How does an antibody grip a surface where greasy side chains lie among charged ones? The target is a bacterial HicB family antitoxin, from a type II toxin-antitoxin system. Its site combines a helix bearing both hydrophobic and acidic residues with strands of mixed polarity.

Target sequence: MRLVYRVEFETDPKTGQVTAKLPSLNHTADFGDTAEEAVANLRELAAGFVEVLLNEGKAVPPSDATGGGGVFLALEIKEGKRRRRAMSNRRARK

Starting antibody Fv: VH: QVQLQQPGAELVKPGASVKLSCKASGYTVNPPPAHWVKQRPGRGLEWIGRIFPNSGRTAYNEKFKSKATLTVDKPSSTAYMALSSLTSADSAVYYCARFFGLNIPGSSYWGQGTTLTVSS VL: QAVVTQESALTTSPGETVTLTCRSSTGAEISTEPTNWVQEKPDHLFTGLIGGMGNRLPGVPARFSGSLIGDKAALTITGGQTEDEAIYFCALRLSRELVFGGGTKLTVL

Predicted starting complex, target first:
Amino acid sequence: MRLVYRVEFETDPKTGQVTAKLPSLNHTADFGDTAEEAVANLRELAAGFVEVLLNEGKAVPPSDATGGGGVFLALEIKEGKRRRRAMSNRRARK
Amino acid sequence: QVQLQQPGAELVKPGASVKLSCKASGYTVNPPPAHWVKQRPGRGLEWIGRIFPNSGRTAYNEKFKSKATLTVDKPSSTAYMALSSLTSADSAVYYCARFFGLNIPGSSYWGQGTTLTVSS
Amino acid sequence: QAVVTQESALTTSPGETVTLTCRSSTGAEISTEPTNWVQEKPDHLFTGLIGGMGNRLPGVPARFSGSLIGDKAALTITGGQTEDEAIYFCALRLSRELVFGGGTKLTVL
Repeated sequence: MRLVYRVEFETDPKTGQVTAKLPSLNHTADFGDTAEEAVANLRELAAGFVEVLLNEGKAVPPSDATGGGGVFLALEIKEGKRRRRAMSNRRARK
Repeated sequence: QVQLQQPGAELVKPGASVKLSCKASGYTVNPPPAHWVKQRPGRGLEWIGRIFPNSGRTAYNEKFKSKATLTVDKPSSTAYMALSSLTSADSAVYYCARFFGLNIPGSSYWGQGTTLTVSS
Repeated sequence: QAVVTQESALTTSPGETVTLTCRSSTGAEISTEPTNWVQEKPDHLFTGLIGGMGNRLPGVPARFSGSLIGDKAALTITGGQTEDEAIYFCALRLSRELVFGGGTKLTVL
């Protein structure tokens, strides 16, 4: 599955460190010495979190709308067999 | 079930180096970053840094950048922290913990800690 | 230089409600940064309690809740139990670091 979330950046004025955050993905955030590094760390953290949500059959927040500009982070997530079986079981129980 | 296995104790001499291990078992998906935390006798916890298990990318508390080096061995699911130029100030209990982040609800797991004694 | 401050000790009784607080020396981060709460019991037994924006972690009893009260993060134990006697640490992301408070020793008499 493909997910796209808007990124918000903050820079620490003392250190120049950059924090990158995904408000729509439970405010998942990470940092780096540059925006590029912060986004790379954030991508790895967010991908791992989404994979856990899918594996546990929990809802994944929908992608953000991309109109109106801004910076976005794209995640390519592999759906596991366990998530497919859980969705099938939910339908059967209805 | 997720378990984090750390050696119970390490005894080393001042000026030496040590490499502490944290073996994770029971994860079925991408494991969370490995965090390392220092606890001196009494109270107080100090965050040392974290490492992503798949990429090996690290982040450090500035206070520990010249003291600690974090690595991972993906095949064994083991995170390592090397501490260099040991002094008595490095004597502490060192925990590994696995959690995605402060802003992410999800299970967090802690090892039982390694007691490091730096003694002449 | 940011410092995270907690009460050093609190006493409660079984069945009573107690609230532990956590604040940063700079004040502003509490409203925008998530707070984590961790319990330490004897023999180095650490358990995560609260993460995110006050969410109870899986397997944690419902009597534990996280919230914001003014410029402080709060951990509330509703109907405390004798097994809740422990040291409680909060943790905040301050700039690029995770900073722990000094811990609150909770005594349940």

Every structure and binding verdict here comes from computation, not experiment. Numbering runs sequentially along each chain, and antibody residues are marked heavy-chain or light-chain. Each step edits the incumbent, the best design so far, and is judged against it.

Problem: What does heavy-chain F52→L, in CDR-H2, do to affinity?

Solution: It raises predicted affinity. Phenylalanine lies against target N41, E44 and L45; leucine keeps only N41 and E44. Nearby, heavy-chain N54 gains a backbone hydrogen bond to target E44, although hydrogen bonds elsewhere are lost. The smaller side chain may let the loop settle against the helix. This design becomes the incumbent.

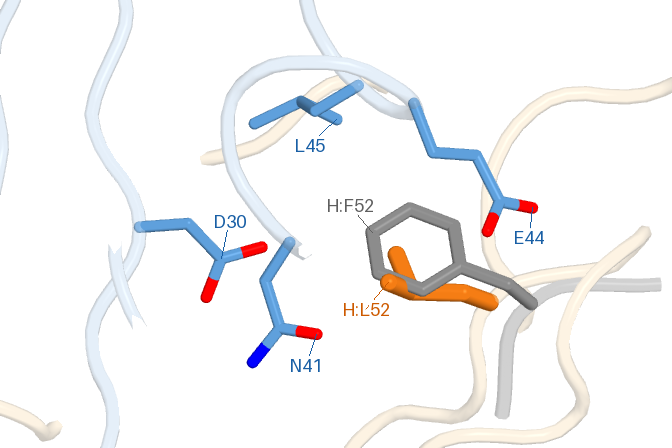
Heavy-chain F52→L near target N41, E44 and L45, with the old side chain gray, the new one orange and target residues blue. Only one of the repeated predictions is pictured each time, with dashes for its possible hydrogen bonds; the text follows the consensus of the predictions, so the two can differ.

Problem: How does heavy-chain F100→I, in CDR-H3, affect recognition?

Solution: Predicted recognition suffers. The ring spans target L45, G48, F49 and V52, whereas isoleucine misses G48. Glycine leaves a hollow in the helix surface, which a flat ring probably covers better. Phenylalanine stays.

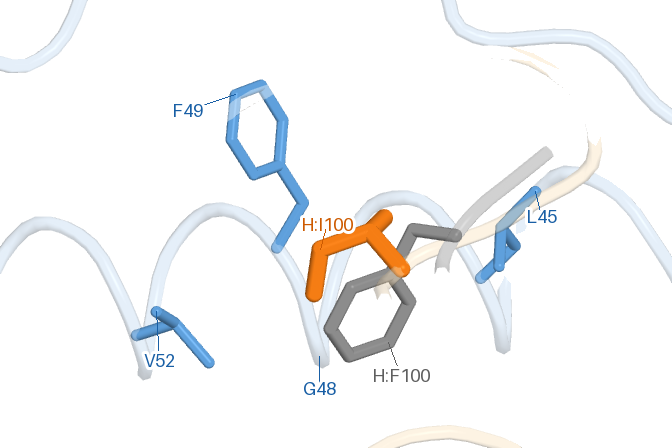
Heavy-chain F100→I beside target L45, G48, F49 and V52.

Problem: Heavy-chain L52→D and S107→R, with light-chain T32→S and R96→K, would impair recognition. True?

Solution: True, and severely so in the prediction. No reliable pose emerges, so there are no new contacts to inspect. The aspartate replaces a leucine that touches target E44, making charge repulsion a suspect, but no edit is isolated. The incumbent stands.

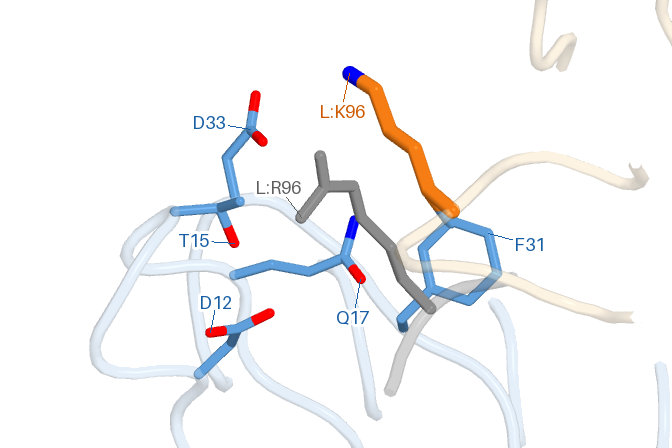
Light-chain R96→K, with target D12, Q17, F31 and D33.

Problem: What happens to affinity with light-chain P34→Y, in CDR-L1?

Solution: Predicted affinity rises. Proline rests on target H27, while tyrosine only grazes target E10, T19 and K21. The pose shifts: heavy-chain S107 and Y109 gain hydrogen bonds to target K58 and E56, and light-chain R93 escapes the like charge of target K21. The benefit seems to lie in this repositioning. Tyrosine is carried forward.

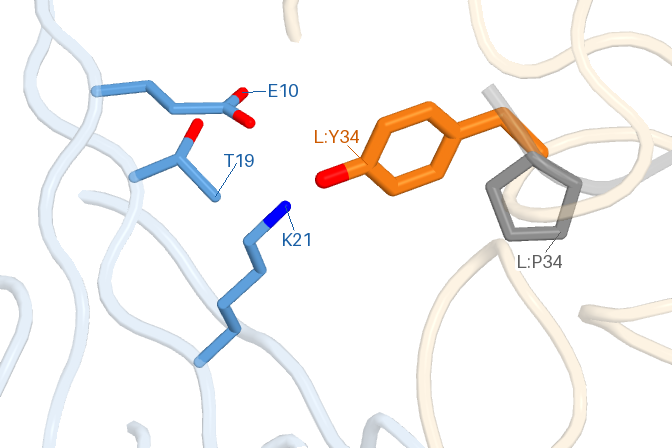
Light-chain P34→Y near target E10, T19 and K21, with the old binder laid onto the new pose.

Problem: What is the effect on recognition of heavy-chain Y27→H and L52→N, with light-chain Y34→E and R96→T?

Solution: Predicted recognition suffers badly. The glutamate gains a salt bridge to target K21, but threonine loses the arginine's bridge to target D33, asparagine drops the leucine's contact with target N41, and histidine makes no lasting contact. The pose shifts too. A new ion pair does not rescue the set, which is discarded.

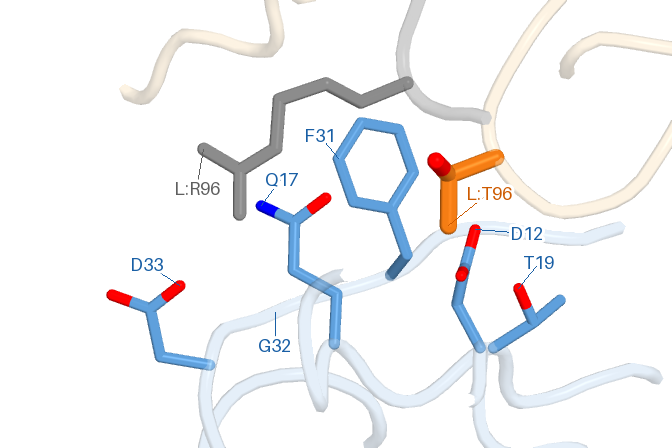
Light-chain R96→T, with target Q17, F31 and D33.

Problem: Heavy-chain P32→L, in CDR-H1, would weaken recognition. True?

Solution: Not true; predicted recognition stays about level. Neither side chain holds a contact with the target. Neighbouring heavy-chain P31 reaches target G48, while heavy-chain S107 loses its hydrogen bond to target K58. The incumbent is unchanged.

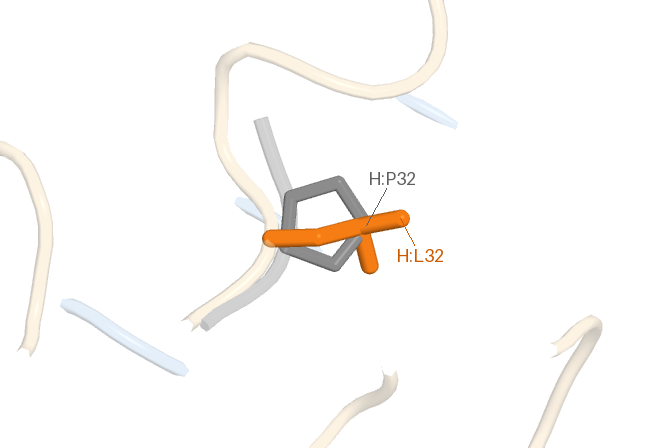
Heavy-chain P32→L, with no target residue close enough to draw.

Problem: What do heavy-chain P32→L and N54→E, with light-chain T32→A and R96→K, do to affinity?

Solution: They raise predicted affinity. Lysine keeps the arginine's salt bridge to target D33 and trades contact with target F31 for packing and a backbone hydrogen bond at Q17. Glutamate preserves the asparagine's backbone hydrogen bond to target E44, leucine brushes target V52, and alanine stays clear. In the shifted pose, heavy-chain P31 lies against target G48, E51 and V52.

The leucine edit alone made little difference, but we cannot divide the credit further. All four edits enter the incumbent.

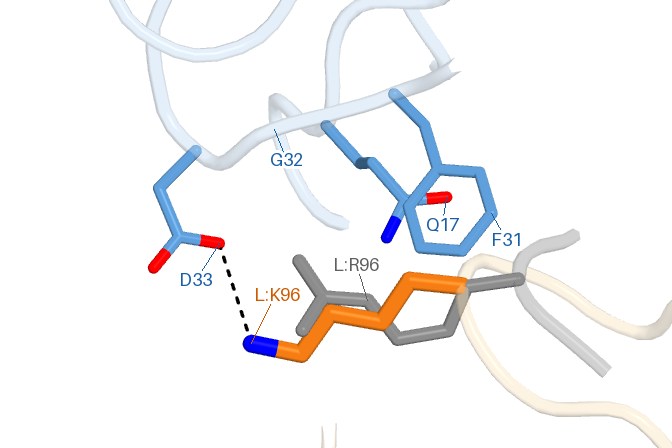
Light-chain R96→K beside target Q17, F31 and D33.

Problem: How does recognition respond to heavy-chain P31→S, F100→S and N103→G, with light-chain E29→I?

Solution: It declines in the model. Serine replacing proline exchanges broad helix packing for a hydrogen bond to target E51, and serine replacing phenylalanine keeps only target F49. Glycine loses the hydrogen bond to the backbone of target H27, while the light-chain position remains out of contact. Uncovering the hydrophobic patch is a plausible cost. Nothing is kept.

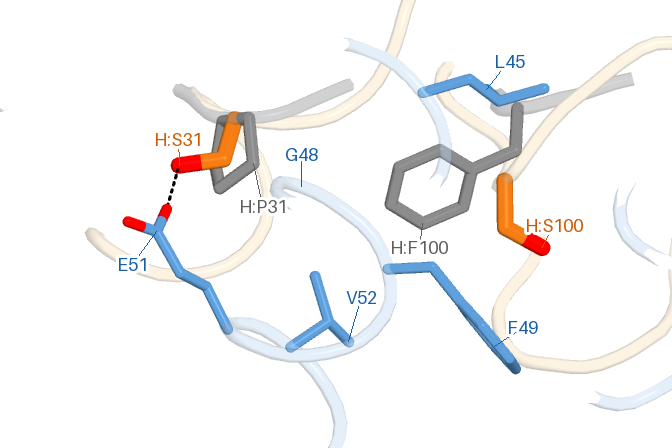
Heavy-chain F100→S and P31→S, with target L45, G48, F49, E51 and V52.

Problem: Heavy-chain S55→K and I104→K, with light-chain R93→E and S95→P, would impair recognition. True?

Solution: True; the predicted loss is large. One lysine gives up the serine's hydrogen bonds to target E44, and the other loses target L45 and brings a charge beside F49. Glutamate abandons the arginine's hydrogen bonds to target Q17 and T19. Proline gains packing against target T19, A29 and D30 as the pose moves, apparently too little to compensate. The incumbent stands.

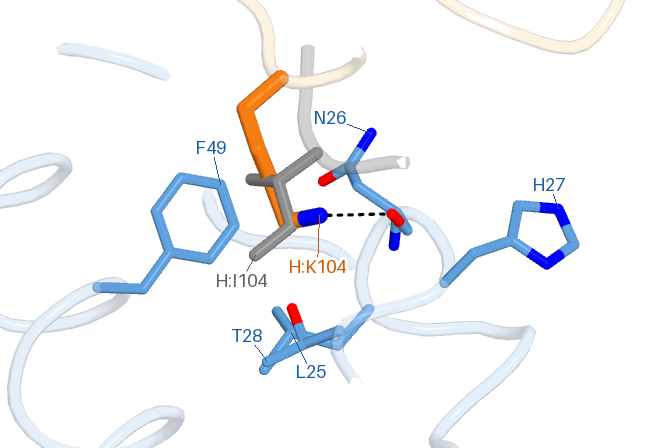
Heavy-chain I104→K near target N26, T28 and F49, with the old binder laid onto the new pose.

Problem: What do heavy-chain Y27→D, R50→L and I104→L, with light-chain S95→N, do to affinity?

Solution: They reduce predicted affinity sharply. Removing the arginine removes its salt bridge to target D30, and the leucine replacing isoleucine leaves target T28, L45 and F49. Aspartate and asparagine make only glancing contacts. The pose shifts and heavy-chain E54 loses target E44, so the damage may have several sources. The set is dropped.

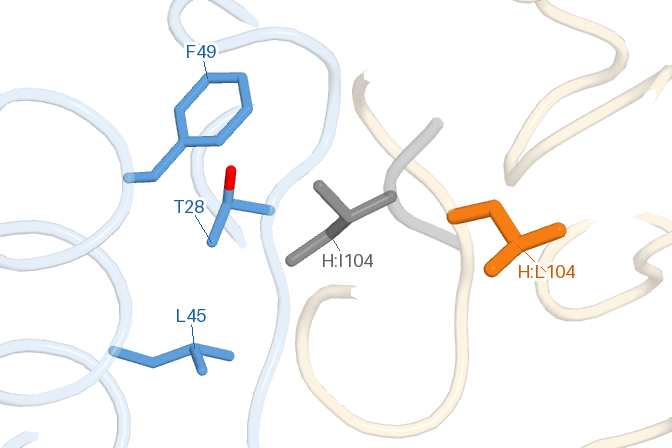
Heavy-chain I104→L, with target T28, L45 and F49.

Problem: What is the effect on recognition of heavy-chain L52→F?

Solution: Predicted recognition suffers greatly. The restored ring adds target L45 to the leucine's contacts with N41 and E44, but heavy-chain E54 stops packing against target E44. That hardly explains so large a drop, though the direction agrees with the first step. Touching more residues need not mean fitting better. Leucine stays.

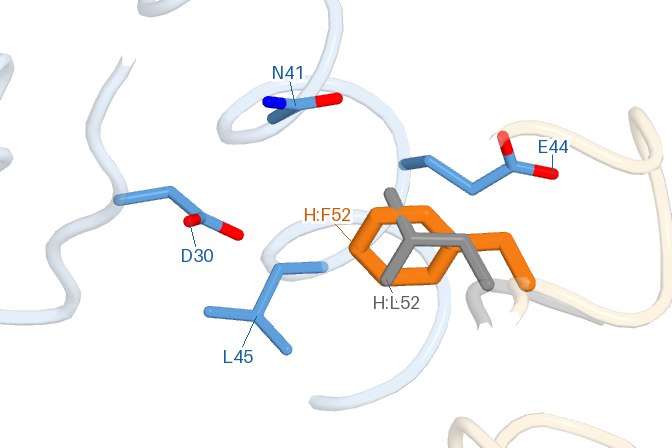
Heavy-chain L52→F beside target N41, E44 and L45.

Problem: Heavy-chain P33→F, in CDR-H1, would impair recognition. True?

Solution: True, as modelled. Proline touches target L45, and phenylalanine reaches E44 and G48 as well. However, the pose shifts, heavy-chain P31 loses target E51, and heavy-chain I104 loses target T28 and L45. The bulky ring may displace its neighbours. Proline stays.

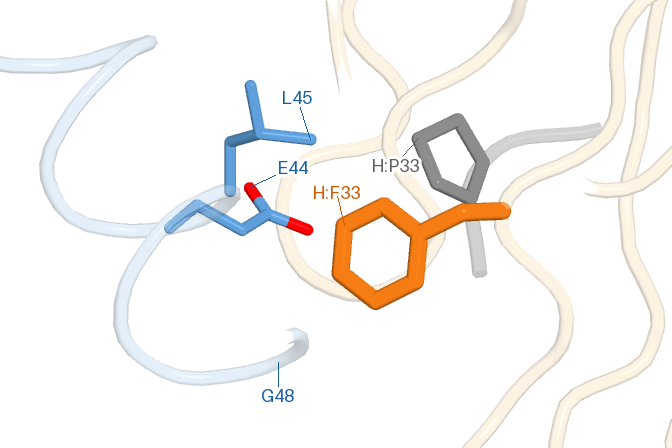
Heavy-chain P33→F beside target E44, L45 and G48.

Problem: What does light-chain K96→I, in CDR-L3, do to affinity?

Solution: It lowers predicted affinity. Isoleucine lies against target Q17 and F31, but loses the salt bridge to D33 and the backbone hydrogen bond to Q17. Heavy-chain I104 also loses its packing. Hydrophobic contact seems a poor substitute for these polar links, and lysine stays.

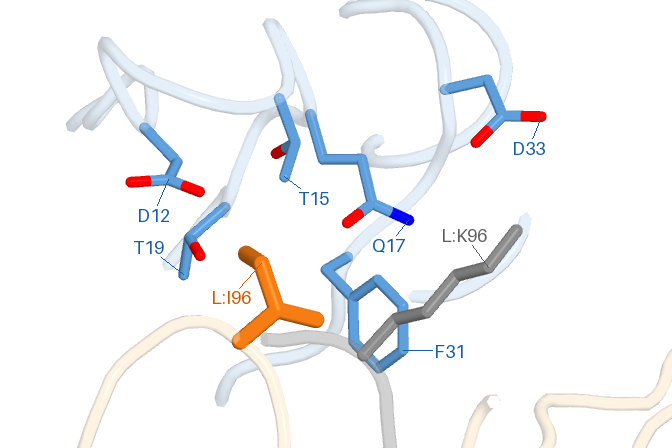
Light-chain K96→I near target Q17, F31 and D33.

Problem: How is recognition affected by heavy-chain I104→M, with light-chain R93→I, S95→Y and K96→R?

Solution: Predicted recognition worsens. Methionine and the new isoleucine hold no target contacts, so the hydrogen bonds from light-chain R93 to target Q17 and T19 disappear. Tyrosine only skims target D12. The new arginine touches target Q17 and F31 without bridging to D33, so retaining a charge does not guarantee retaining its partner. None is adopted.

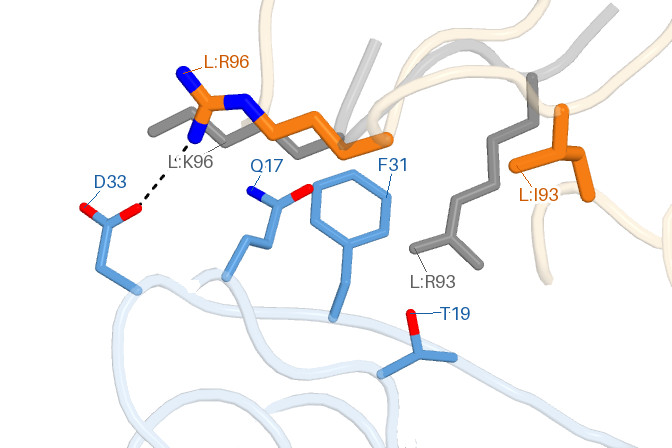
Light-chain K96→R and R93→I, with target Q17, T19, F31 and D33.

Problem: Heavy-chain I104→T, in CDR-H3, would weaken recognition. True?

Solution: Not true; predicted recognition holds roughly steady. Threonine keeps target F49 and loses T28 and L45, while heavy-chain P105 picks up target N26 and F49, perhaps compensating. We therefore cannot blame the earlier multiple edits' losses simply on removing this isoleucine. The incumbent remains.

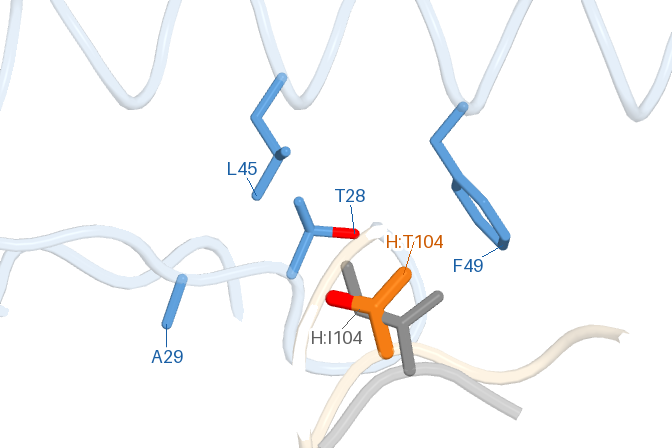
Heavy-chain I104→T beside target T28, L45 and F49.

Problem: What does heavy-chain A59→E, in CDR-H2, do to affinity?

Solution: It leaves predicted affinity about the same. Alanine has no lasting contact. Glutamate forms a hydrogen bond to target N41 but approaches the like charge of target E37, and the effects may cancel. Alanine stays.

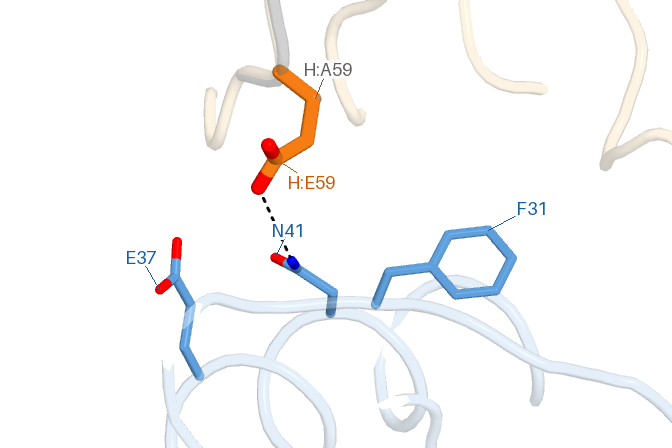
Heavy-chain A59→E near target F31, E37 and N41.

Problem: What is the effect on recognition of light-chain E33→L, in CDR-L1?

Solution: Predicted recognition looks essentially unchanged. A salt bridge to target K21 gives way to packing against target H27, and light-chain Y34 gains target A29. The new packing may offset the lost ion pair. The incumbent keeps its glutamate.

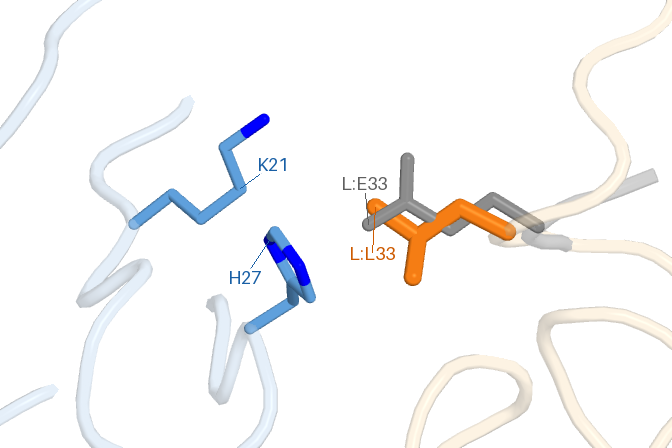
Light-chain E33→L beside target K21 and H27.

Problem: Heavy-chain L52→Y, S55→N and F100→L, with light-chain R93→H, would impair recognition. True?

Solution: True, by a wide predicted margin. Tyrosine gains a hydrogen bond to target D30 but loses N41. Asparagine still bonds to target E44, though without the serine's backbone link, and heavy-chain E54 loses its hold there. Leucine misses target V52, and histidine lacks the arginine's bonds to target Q17 and T19. Several contacts erode together, so none takes sole blame. The set is discarded.

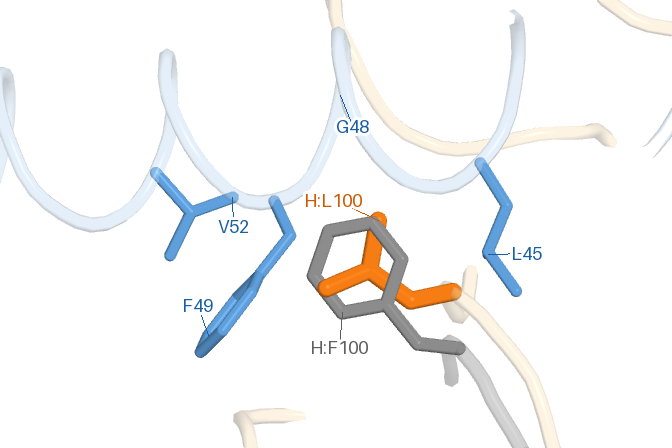
Heavy-chain F100→L beside target L45, G48, F49 and V52.

The best design is thus the incumbent from step seven, with a confidently modelled interface and far better predicted binding than the start. It carries heavy-chain P32→L, F52→L and N54→E, and light-chain T32→A, P34→Y and R96→K.

Final sequence: VH: QVQLQQPGAELVKPGASVKLSCKASGYTVNPLPAHWVKQRPGRGLEWIGRILPESGRTAYNEKFKSKATLTVDKPSSTAYMALSSLTSADSAVYYCARFFGLNIPGSSYWGQGTTLTVSS VL: QAVVTQESALTTSPGETVTLTCRSSTGAEISAEYTNWVQEKPDHLFTGLIGGMGNRLPGVPARFSGSLIGDKAALTITGGQTEDEAIYFCALRLSKELVFGGGTKLTVL

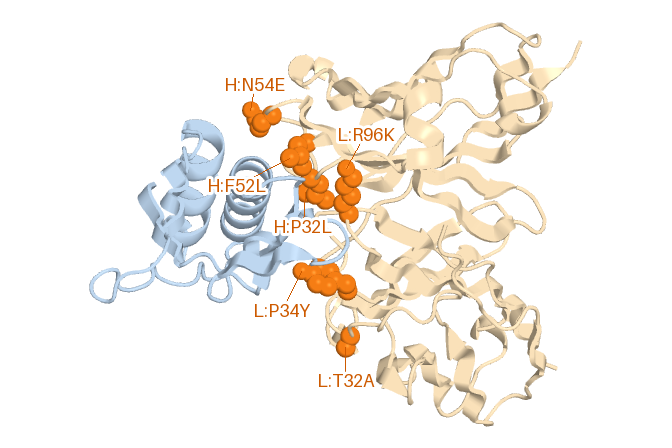
The final complex, with the target pale blue, the binder pale orange and side chains that differ from the start as orange spheres.

What, then, does this target want? On its helix, the predictions favor an aromatic ring at heavy-chain 100 over target L45, G48, F49 and V52, with compact prolines at heavy-chain 31 and 33. They favor leucine at heavy-chain 52, beside the hydrogen bonds from heavy-chain 54 and 55 to target E44.

Toward the strands, they favor light-chain K96 pairing with target D33, and tyrosine over proline at light-chain 34. Light-chain R93, bonding to target Q17 and T19, and heavy-chain R50, pairing with target D30, also look worth keeping, although each was changed only alongside other edits. Heavy-chain 59 and 104 and light-chain 33 each tolerate a substitution.

The predictions discourage aromatic bulk at heavy-chain 33 or 52, a smaller side chain at heavy-chain 100, and trading the charge at light-chain 96 for hydrophobic contact.